The target is a CBS domain-containing protein from Sulfolobaceae, possibly one domain of a longer chain, and the binder is a nanobody.

Target, numbered sequentially along the chain: MAITSRSLIKRSPVVVKVGTKAIDACKIMYQNNIGSVVIVNEKDYPVGIFTERDVLRAVACGKDLNDKVENLGTFGKLVTVKSNSSIGEIAEKMVKNNIRHIVVVDDEGKLIGVVSIKDIVNEKHVLDFLVRSELNWEGGTD

Starting nanobody, the first template, also numbered sequentially: EVQLVESGGGVVQPGGSLRLSCVASRIISNLNWAAWYRQTPGNQRDWLATIMYDDSTSYADSVKGRFTVSRDNAKNTVYLQMNSLRPEDTALYYCRDLIYDYWGQGTLVTVSS

Folding the sequences together gives this model.
């Protein structure tokens, strides 16, 4: 059985609405020990994502964290995968787009979840491969 | 103010083709995430096709292989190419912007001999 986006999702995605202040999204990320929140519109479609990397960029560039998440994160240009996407397709999109969190949607575009690079690395078959290969890799962080 | 405008509907014979267009007339929508729906009298709107920011597409089983969604960013327009039309494709066709939840007014497609 191929490993898919659906099988990598372990918990409900944490969301914020369009218009949420970035500082409030930061509090949510901190309290939930997570690196990203999905930005949803009034119909709960995932229209963006706001990440720790966006917070770092905002601070480094002198941006006001009282600004809205859609202004400081990704909005309207969200990269997604479908629930039946393979782990290889997920990884390819992450590398191509230089992202560590990818939003999973159904065929109509409704939010299913988020897959992180950590979710991929922690998958049993991937972890078993790394252990057998005497771990020769380059690490990265957000 | 004008948000989304569909066009290209009309009357066509079974087996024929039509190309629907959906144009956004405001700079606040680039149609980065757009979808097509259709509605027959007395029924809910049925999802048909979606085009994402990266041009990836998805289709309902009822239209897969016959309908194609595409985008022309220069014209800020999304298209629905409908081939091999059948009488059951007769409906009011709507374009939707999934980012802002904008809908057009619809364009009527009638498939009859």
């Amino acid at each position: 059985m191929a490993i898919t986006s659906r099988s990598l999702i372990k918990r409900s995605p944490v969301v914020v609405k369009v218009g949420t202040k970035a500082i409030d999204a930061c509090k949510i990320m901190y309290q939930n020990n997570i690196g990203s929140v999905v930005i949803v519109n009034e119909k709960d479609y995932p229209v963006g994502i706001f990440t720790e990397r966006d917070v770092l960029r905002a601070v480094a560039c002198g941006k006001d964290l009282n600004d809205k998440v859609e202004n400081l994160g990704t909005f309207g240009k969200l990269v997604t995968v479908k629930s039946n996407s393979s782990i290889g397709e997920i990884a390819e999109k992450m590398v191509k787009n230089n992202i560590r969190h990818i939003v999973v949607v159904d065929d109509e575009g409704k939010l299913i979840g988020v897959v992180s690079i950590k979710d991929i690395v922690n998958e049993k078959h991937v972890l078993d491969f790394l252990v057998r290969s005497e771990l020769n890799w380059e690490g990265g962080t957000d | 103010e004008v948000q989304l405008v569909e066009s290209g509907g009309g009357v066509v014979q079974p087996g024929g083709s039509l190309r629907l267009s959906c144009v956004a007339s405001r700079i606040i929508s680039n149609l980065n995430w757009a979808a097509w729906y259709r509605q027959t009298p007395g029924n809910q709107r049925d999802w048909l096709a979606t085009i994402m920011y990266d041009d990836s597409t998805s289709y309902a089983d009822s239209v897969k292989g016959r309908f194609t969604v595409s985008r022309d960013n220069a014209k800020n327009t999304v298209y629905l190419q409908m081939n091999s039309l059948r009488p059951e494709d007769t409906a009011l066709y709507y374009c939707r912007d999934l980012i802002y939840d904008y809908w057009g007014q619809g364009t009527l497609v009638t498939v009859s001999s």

Every structure and every binding outcome described here is computed; none has been measured.

The first mutant carries a single swap in CDR1, W33→T. In the template, W33 lies against the target's Y45, P46 and G109. Incorporating W33→T is predicted to reduce affinity by a large margin, so the template stands. The model cannot place T33 with confidence. Threonine is smaller and more polar than tryptophan, which probably suits a spot beside a tyrosine and a proline poorly.

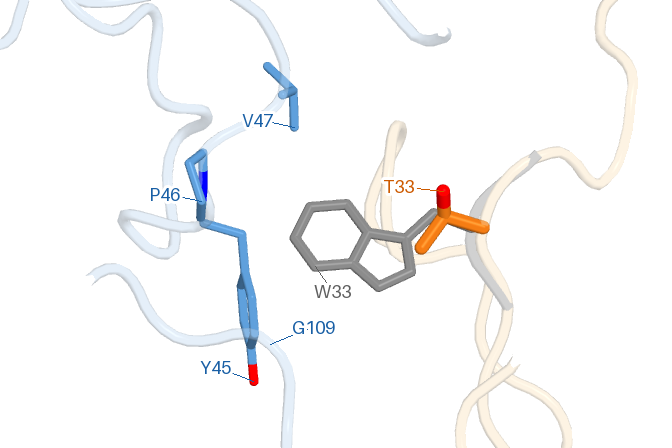
W33→T in close-up, with the old side chain in gray, the new one in orange and the target's Y45, P46, V47 and G109 in blue, laid onto the template's pose. Here and below, any dashes link polar atoms that lie close in one sampled model; the text goes by what most predictions agree on, which may be fewer bonds.

The next mutant changes the same tryptophan, this time W33→R, so the contacts at stake are again the target's Y45, P46 and G109. If W33→R is made, the nanobody is expected to bind the target much worse, and the template is kept. No reliable placement emerges for R33. Arginine is long enough to reach the surface, but it brings a positive charge where the template has an uncharged aromatic ring, a likely mismatch.

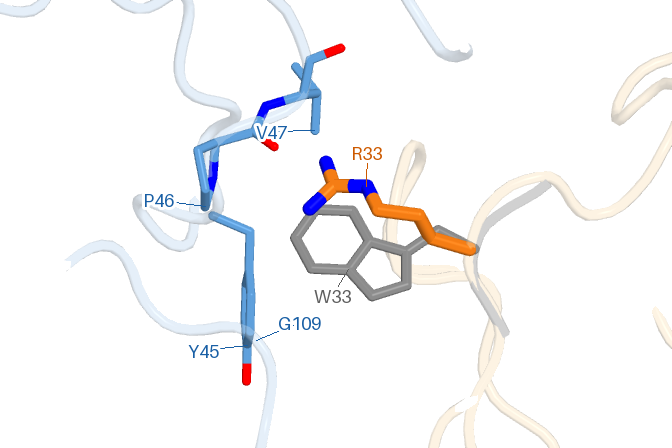
W33→R beside the target's Y45, P46, V47 and G109, laid onto the template's pose.

Now two swaps come together: N32→Y in CDR1 and Y53→F in CDR2. The side chain of N32 hydrogen-bonds to the backbone of the target's G76, while Y53 rests on the target's K77. The predicted binding change for N32→Y with Y53→F is a large decrease, and neither swap is carried forward. Neither new residue is confidently positioned. Tyrosine is much bulkier than asparagine, and phenylalanine lacks tyrosine's hydroxyl; either could contribute, and the pair cannot separate them.

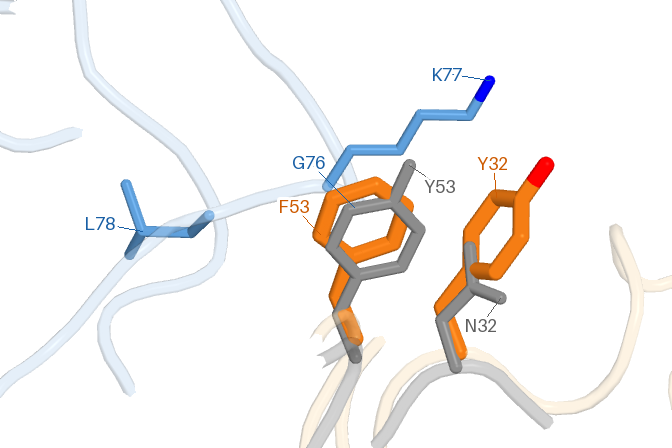
N32→Y and Y53→F near the target's G76, K77 and L78.

The following mutant repeats N32→Y and Y53→F and adds I99→V in CDR3. In the template, I99 hydrogen-bonds through its backbone to the target's N41, and its side chain sits against V47, F75 and G76. For this triple mutant, the predicted affinity declines sharply, and the template is unchanged. All three new residues lack a dependable pose. The first two swaps fare just as badly without the valine, so this result says little about I99→V itself.

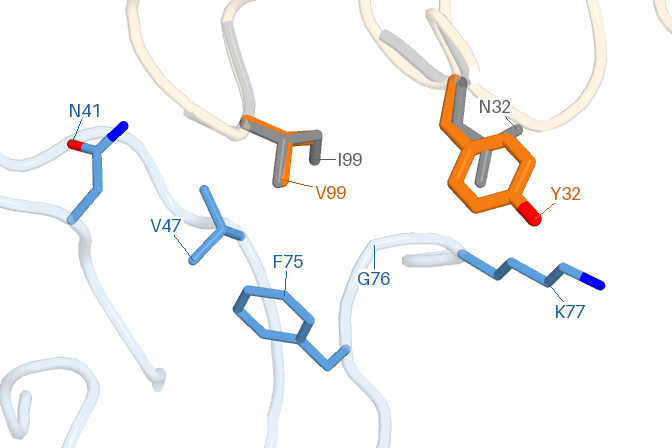
N32→Y and I99→V near the target's N41, V47, F75, G76 and K77.

Next come T50→I in CDR2 and L98→F in CDR3. T50 only grazes the target's D107 and E108. L98 does more: its backbone hydrogen-bonds to N41 and its side chain packs against Y45. In terms of predicted binding, T50→I with L98→F is a long step backward from the template, which stays. The model settles on no clear position for either residue. Phenylalanine may be too large for leucine's place, and isoleucine gives up a polar group near two acidic residues, but the blame cannot be divided.

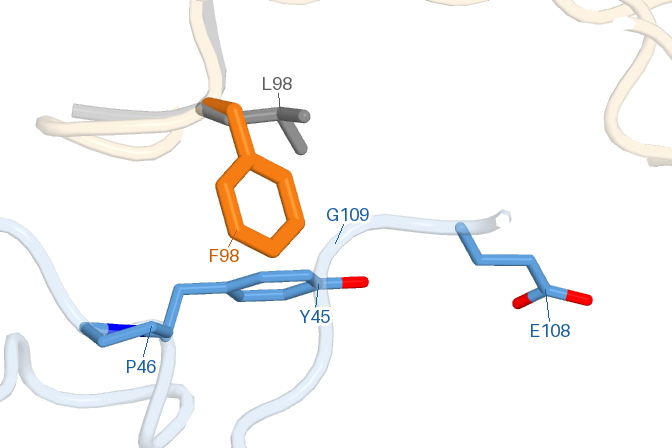
L98→F beside the target's Y45, P46, E108 and G109, laid onto the template's pose.

Two neighboring CDR1 swaps follow, N32→D and W33→L. They replace the asparagine bonded to G76's backbone and the tryptophan lying on Y45, P46 and G109. In silico, the double mutant's affinity improves over the template, and both swaps are carried forward. D32 now forms a salt bridge with the target's K77, whereas L33 has only slight contact with its surroundings. Elsewhere, the side chain of T50 gains a hydrogen bond to the backbone of E108, and M52 packs on G109. The pairing of opposite charges at K77 probably helps, though the two swaps are not tested apart.

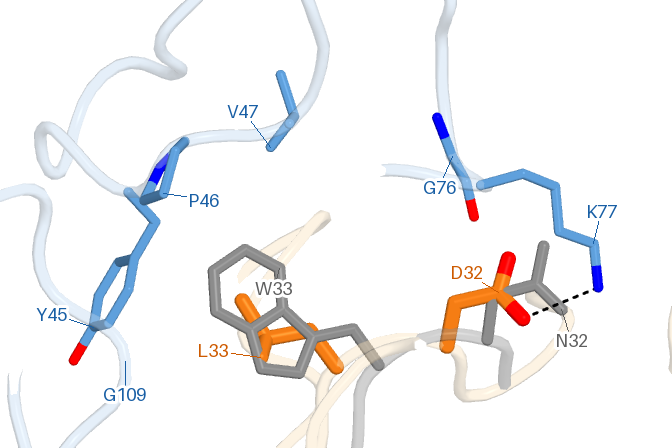
N32→D and W33→L near the target's Y45, P46, V47, G76, K77 and G109.

With D32 in the template, the next mutant makes D32→Y alone. At stake are the salt bridge to K77 and the packing against it. Incorporating D32→Y is predicted to reduce affinity greatly, so D32 stays. The model finds no trustworthy pose for Y32. Tyrosine cannot supply the negative charge that pairs with K77, which may contribute, although the contacts do not settle the matter.

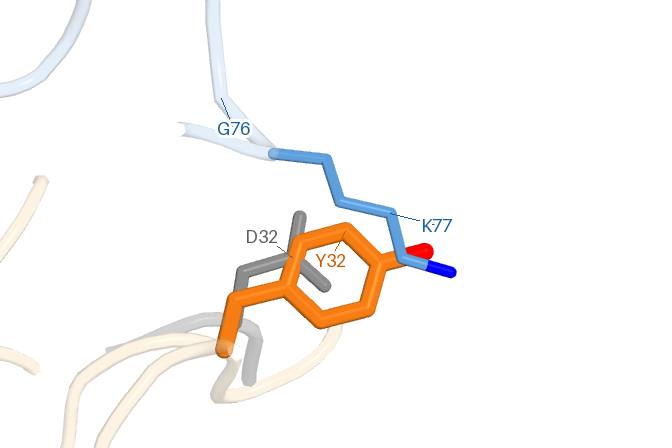
D32→Y beside the target's G76 and K77.

Attention moves to CDR2 with Y53→I. In the current template, Y53's side chain hydrogen-bonds to the backbone of P46 and covers parts of G76, K77, L78 and T80. If Y53→I is made, the nanobody is predicted to bind much worse, and the tyrosine is retained. I53 has no well-defined position. Isoleucine has neither the hydroxyl nor the aromatic ring, so it probably cannot replace both the hydrogen bond and the broad contact.

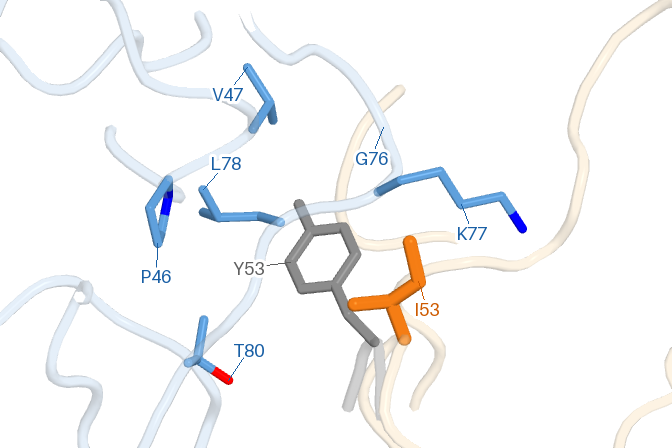
Y53→I near the target's P46, V47, G76, K77, L78 and T80, laid onto the template's pose.

I99→V now appears alone. In this template, I99 makes its backbone hydrogen bond to N41 and packs on V47. The predicted binding change for I99→V is an increase, and V99 joins the template. The hydrogen bond to N41 remains, and the side chain now touches F75 as well as V47. A slightly smaller hydrophobic group perhaps fits this spot more comfortably.

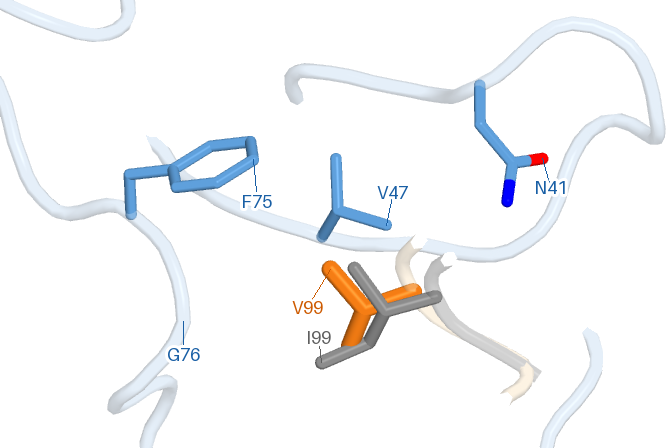
I99→V beside the target's N41, V47, F75 and G76.

The next swap is M52→F in CDR2, where M52 packs on the target's V105, D107 and G109. For the M52→F mutant, the predicted affinity improves, and F52 is carried forward. It keeps all three contacts and adds K82. The broad, flat aromatic ring probably covers more of this surface than methionine's flexible chain.

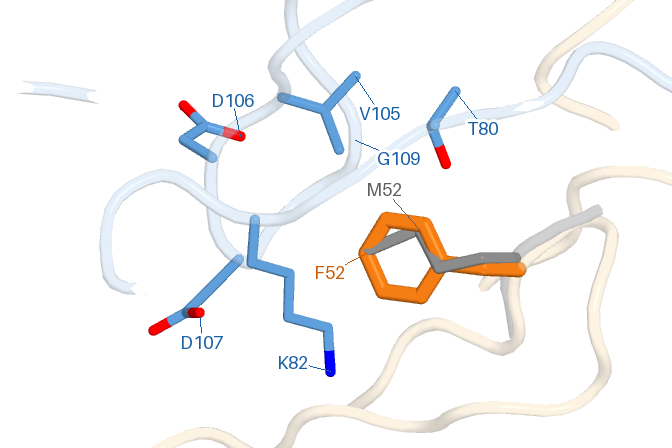
M52→F near the target's T80, K82, V105, D106, D107 and G109.

Two adjacent CDR3 residues change next: V99→L and Y100→I. V99 holds N41 through its backbone and sits on V47 and F75; Y100 also packs on F75. In terms of predicted binding, this pair is a large step backward from the template, and neither swap is kept. Both new residues come out poorly placed. Leucine is bulkier than valine, and isoleucine removes an aromatic ring facing F75. Either may matter, but they are not separated.

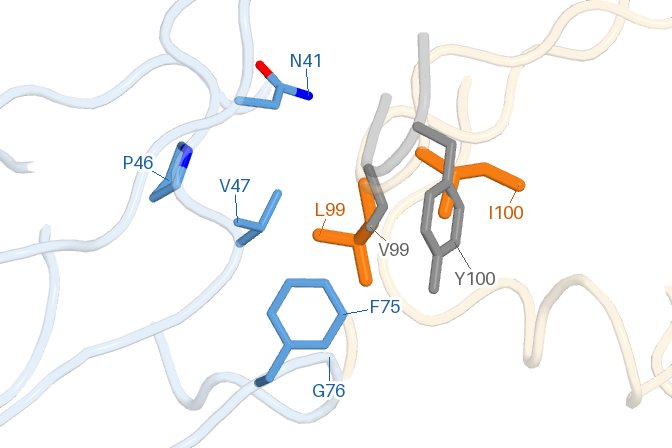
V99→L and Y100→I near the target's N41, P46, V47, F75 and G76.

Three swaps are then combined: D32→E, F52→W and L98→F. D32 pairs with K77; F52 covers K82, V105, D107 and G109; L98 bonds through its backbone to N41 and packs on Y45. In silico, the triple mutant's affinity falls far below the template's, which remains in place. None of the three gets a convincing pose. Each new side chain is larger than the one it replaces, so crowding is a reasonable suspicion, with no way to say where.

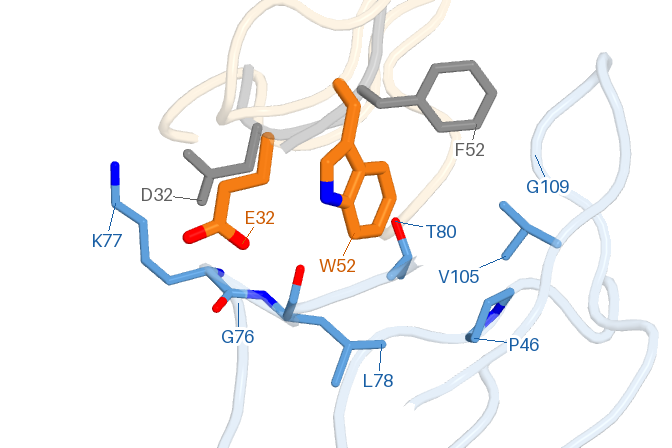
D32→E and F52→W near the target's P46, G76, K77, L78, T80, V105 and G109, laid onto the template's pose.

A single swap, F52→L, returns to the residue covering K82, V105, D107 and G109. Incorporating F52→L is predicted to reduce affinity, though less drastically than many swaps above, and F52 stays. L52 still packs on K82 and V105 but loses D107 and G109. Leucine is smaller and has no ring, which plausibly explains the reduced coverage.

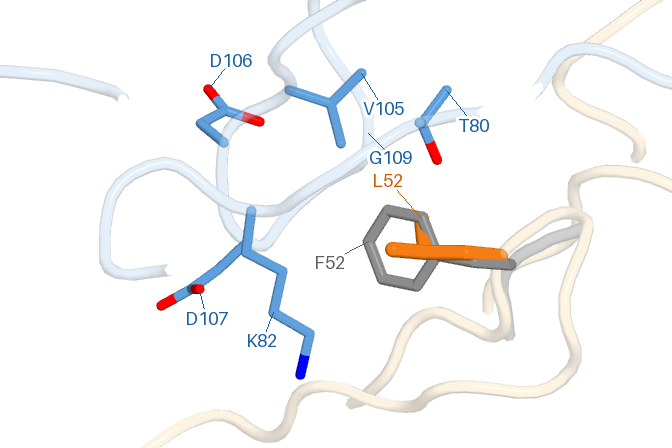
F52→L beside the target's T80, K82, V105, D106, D107 and G109.

Next, D32→N in CDR1 is paired with S58→H in CDR2. D32 provides the salt bridge to K77, while S58's side chain hydrogen-bonds to the backbone of D107 and packs on that residue. If both swaps are made, the nanobody is predicted to bind much worse, and the template holds. Neither replacement is placed with confidence. Asparagine gives up the charge and histidine is far bulkier than serine; the two effects cannot be told apart.

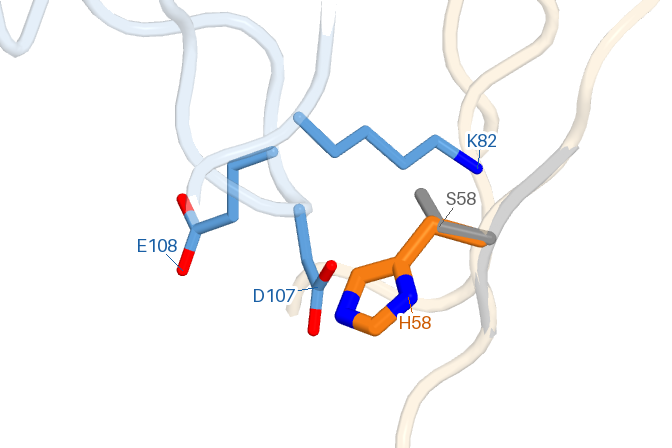
S58→H near the target's K82, D107 and E108, laid onto the template's pose.

The next mutant combines D32→Y and L33→V in CDR1 with S56→M in CDR2. D32 has its salt bridge to K77, L33 lightly touches Y45, P46 and G109, and S56 just reaches K82. The predicted binding change for the three together is an increase, and all are carried forward. Y32 packs on G76 and K77, V33 has no lasting contact, and M56 covers V81 and K82. Framework residue Y37 gains a hydrogen bond to E108, and Y53 reaches V79 but loses its bond to P46's backbone. F52 gives up K82 and D107. Methionine's longer hydrophobic chain may help, but the swaps are not isolated, and the contacts do not explain why Y32 is tolerated here and not earlier.

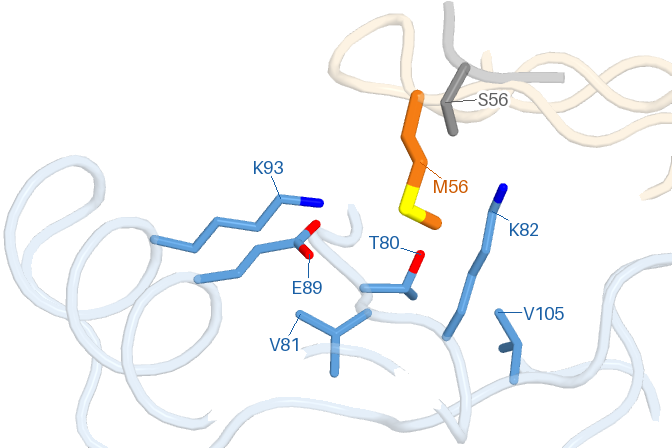
S56→M near the target's T80, V81, K82, E89, K93 and V105.

That mutant is the overall best, predicted to bind far better than the starting nanobody. It differs from the start by N32→Y, W33→V, M52→F, S56→M and I99→V.

Best design: EVQLVESGGGVVQPGGSLRLSCVASRIISNLYVAAWYRQTPGNQRDWLATIFYDDMTSYADSVKGRFTVSRDNAKNTVYLQMNSLRPEDTALYYCRDLVYDYWGQGTLVTVSS

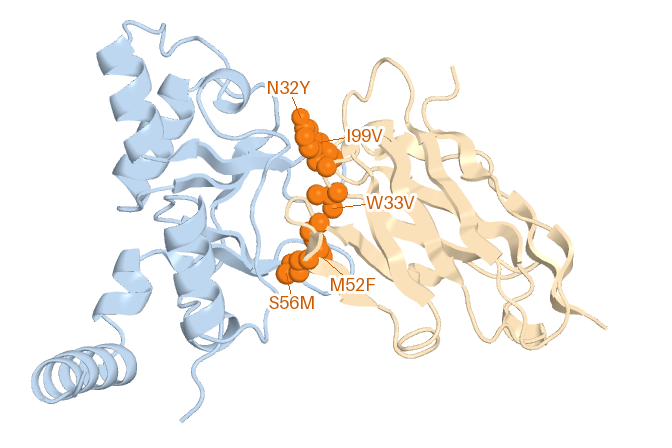
The whole complex, with the target in pale blue, the nanobody in pale orange and the side chains that differ from the start as orange spheres.

For this target, the predictions favor an aromatic residue at 52, where phenylalanine beats both methionine and leucine in single swaps, and valine over isoleucine at 99, beside V47 and F75. They favor keeping Y53: isoleucine fails alone, while phenylalanine fails only in company. At 33, threonine and arginine do badly, whereas leucine and valine appear in improved combinations, so a modest hydrophobic residue looks safer than a polar or charged one. Position 32 depends on its surroundings: aspartate can pair with K77, yet tyrosine works alongside V33 and M56. A long hydrophobic side chain at 56 is promising but unproven alone.

Leucine at 98, tyrosine at 100 and serine at 58 are best left alone, since their replacements appear only in failed combinations. D54 and D101 form salt bridges with the target's K93 and K43, and T57 bonds through its backbone to K82; none has been varied, but acidic side chains suit those two lysines. Above all, the predictions advise against adding bulk or removing aromatic rings at the tightly engaged positions without testing each swap alone.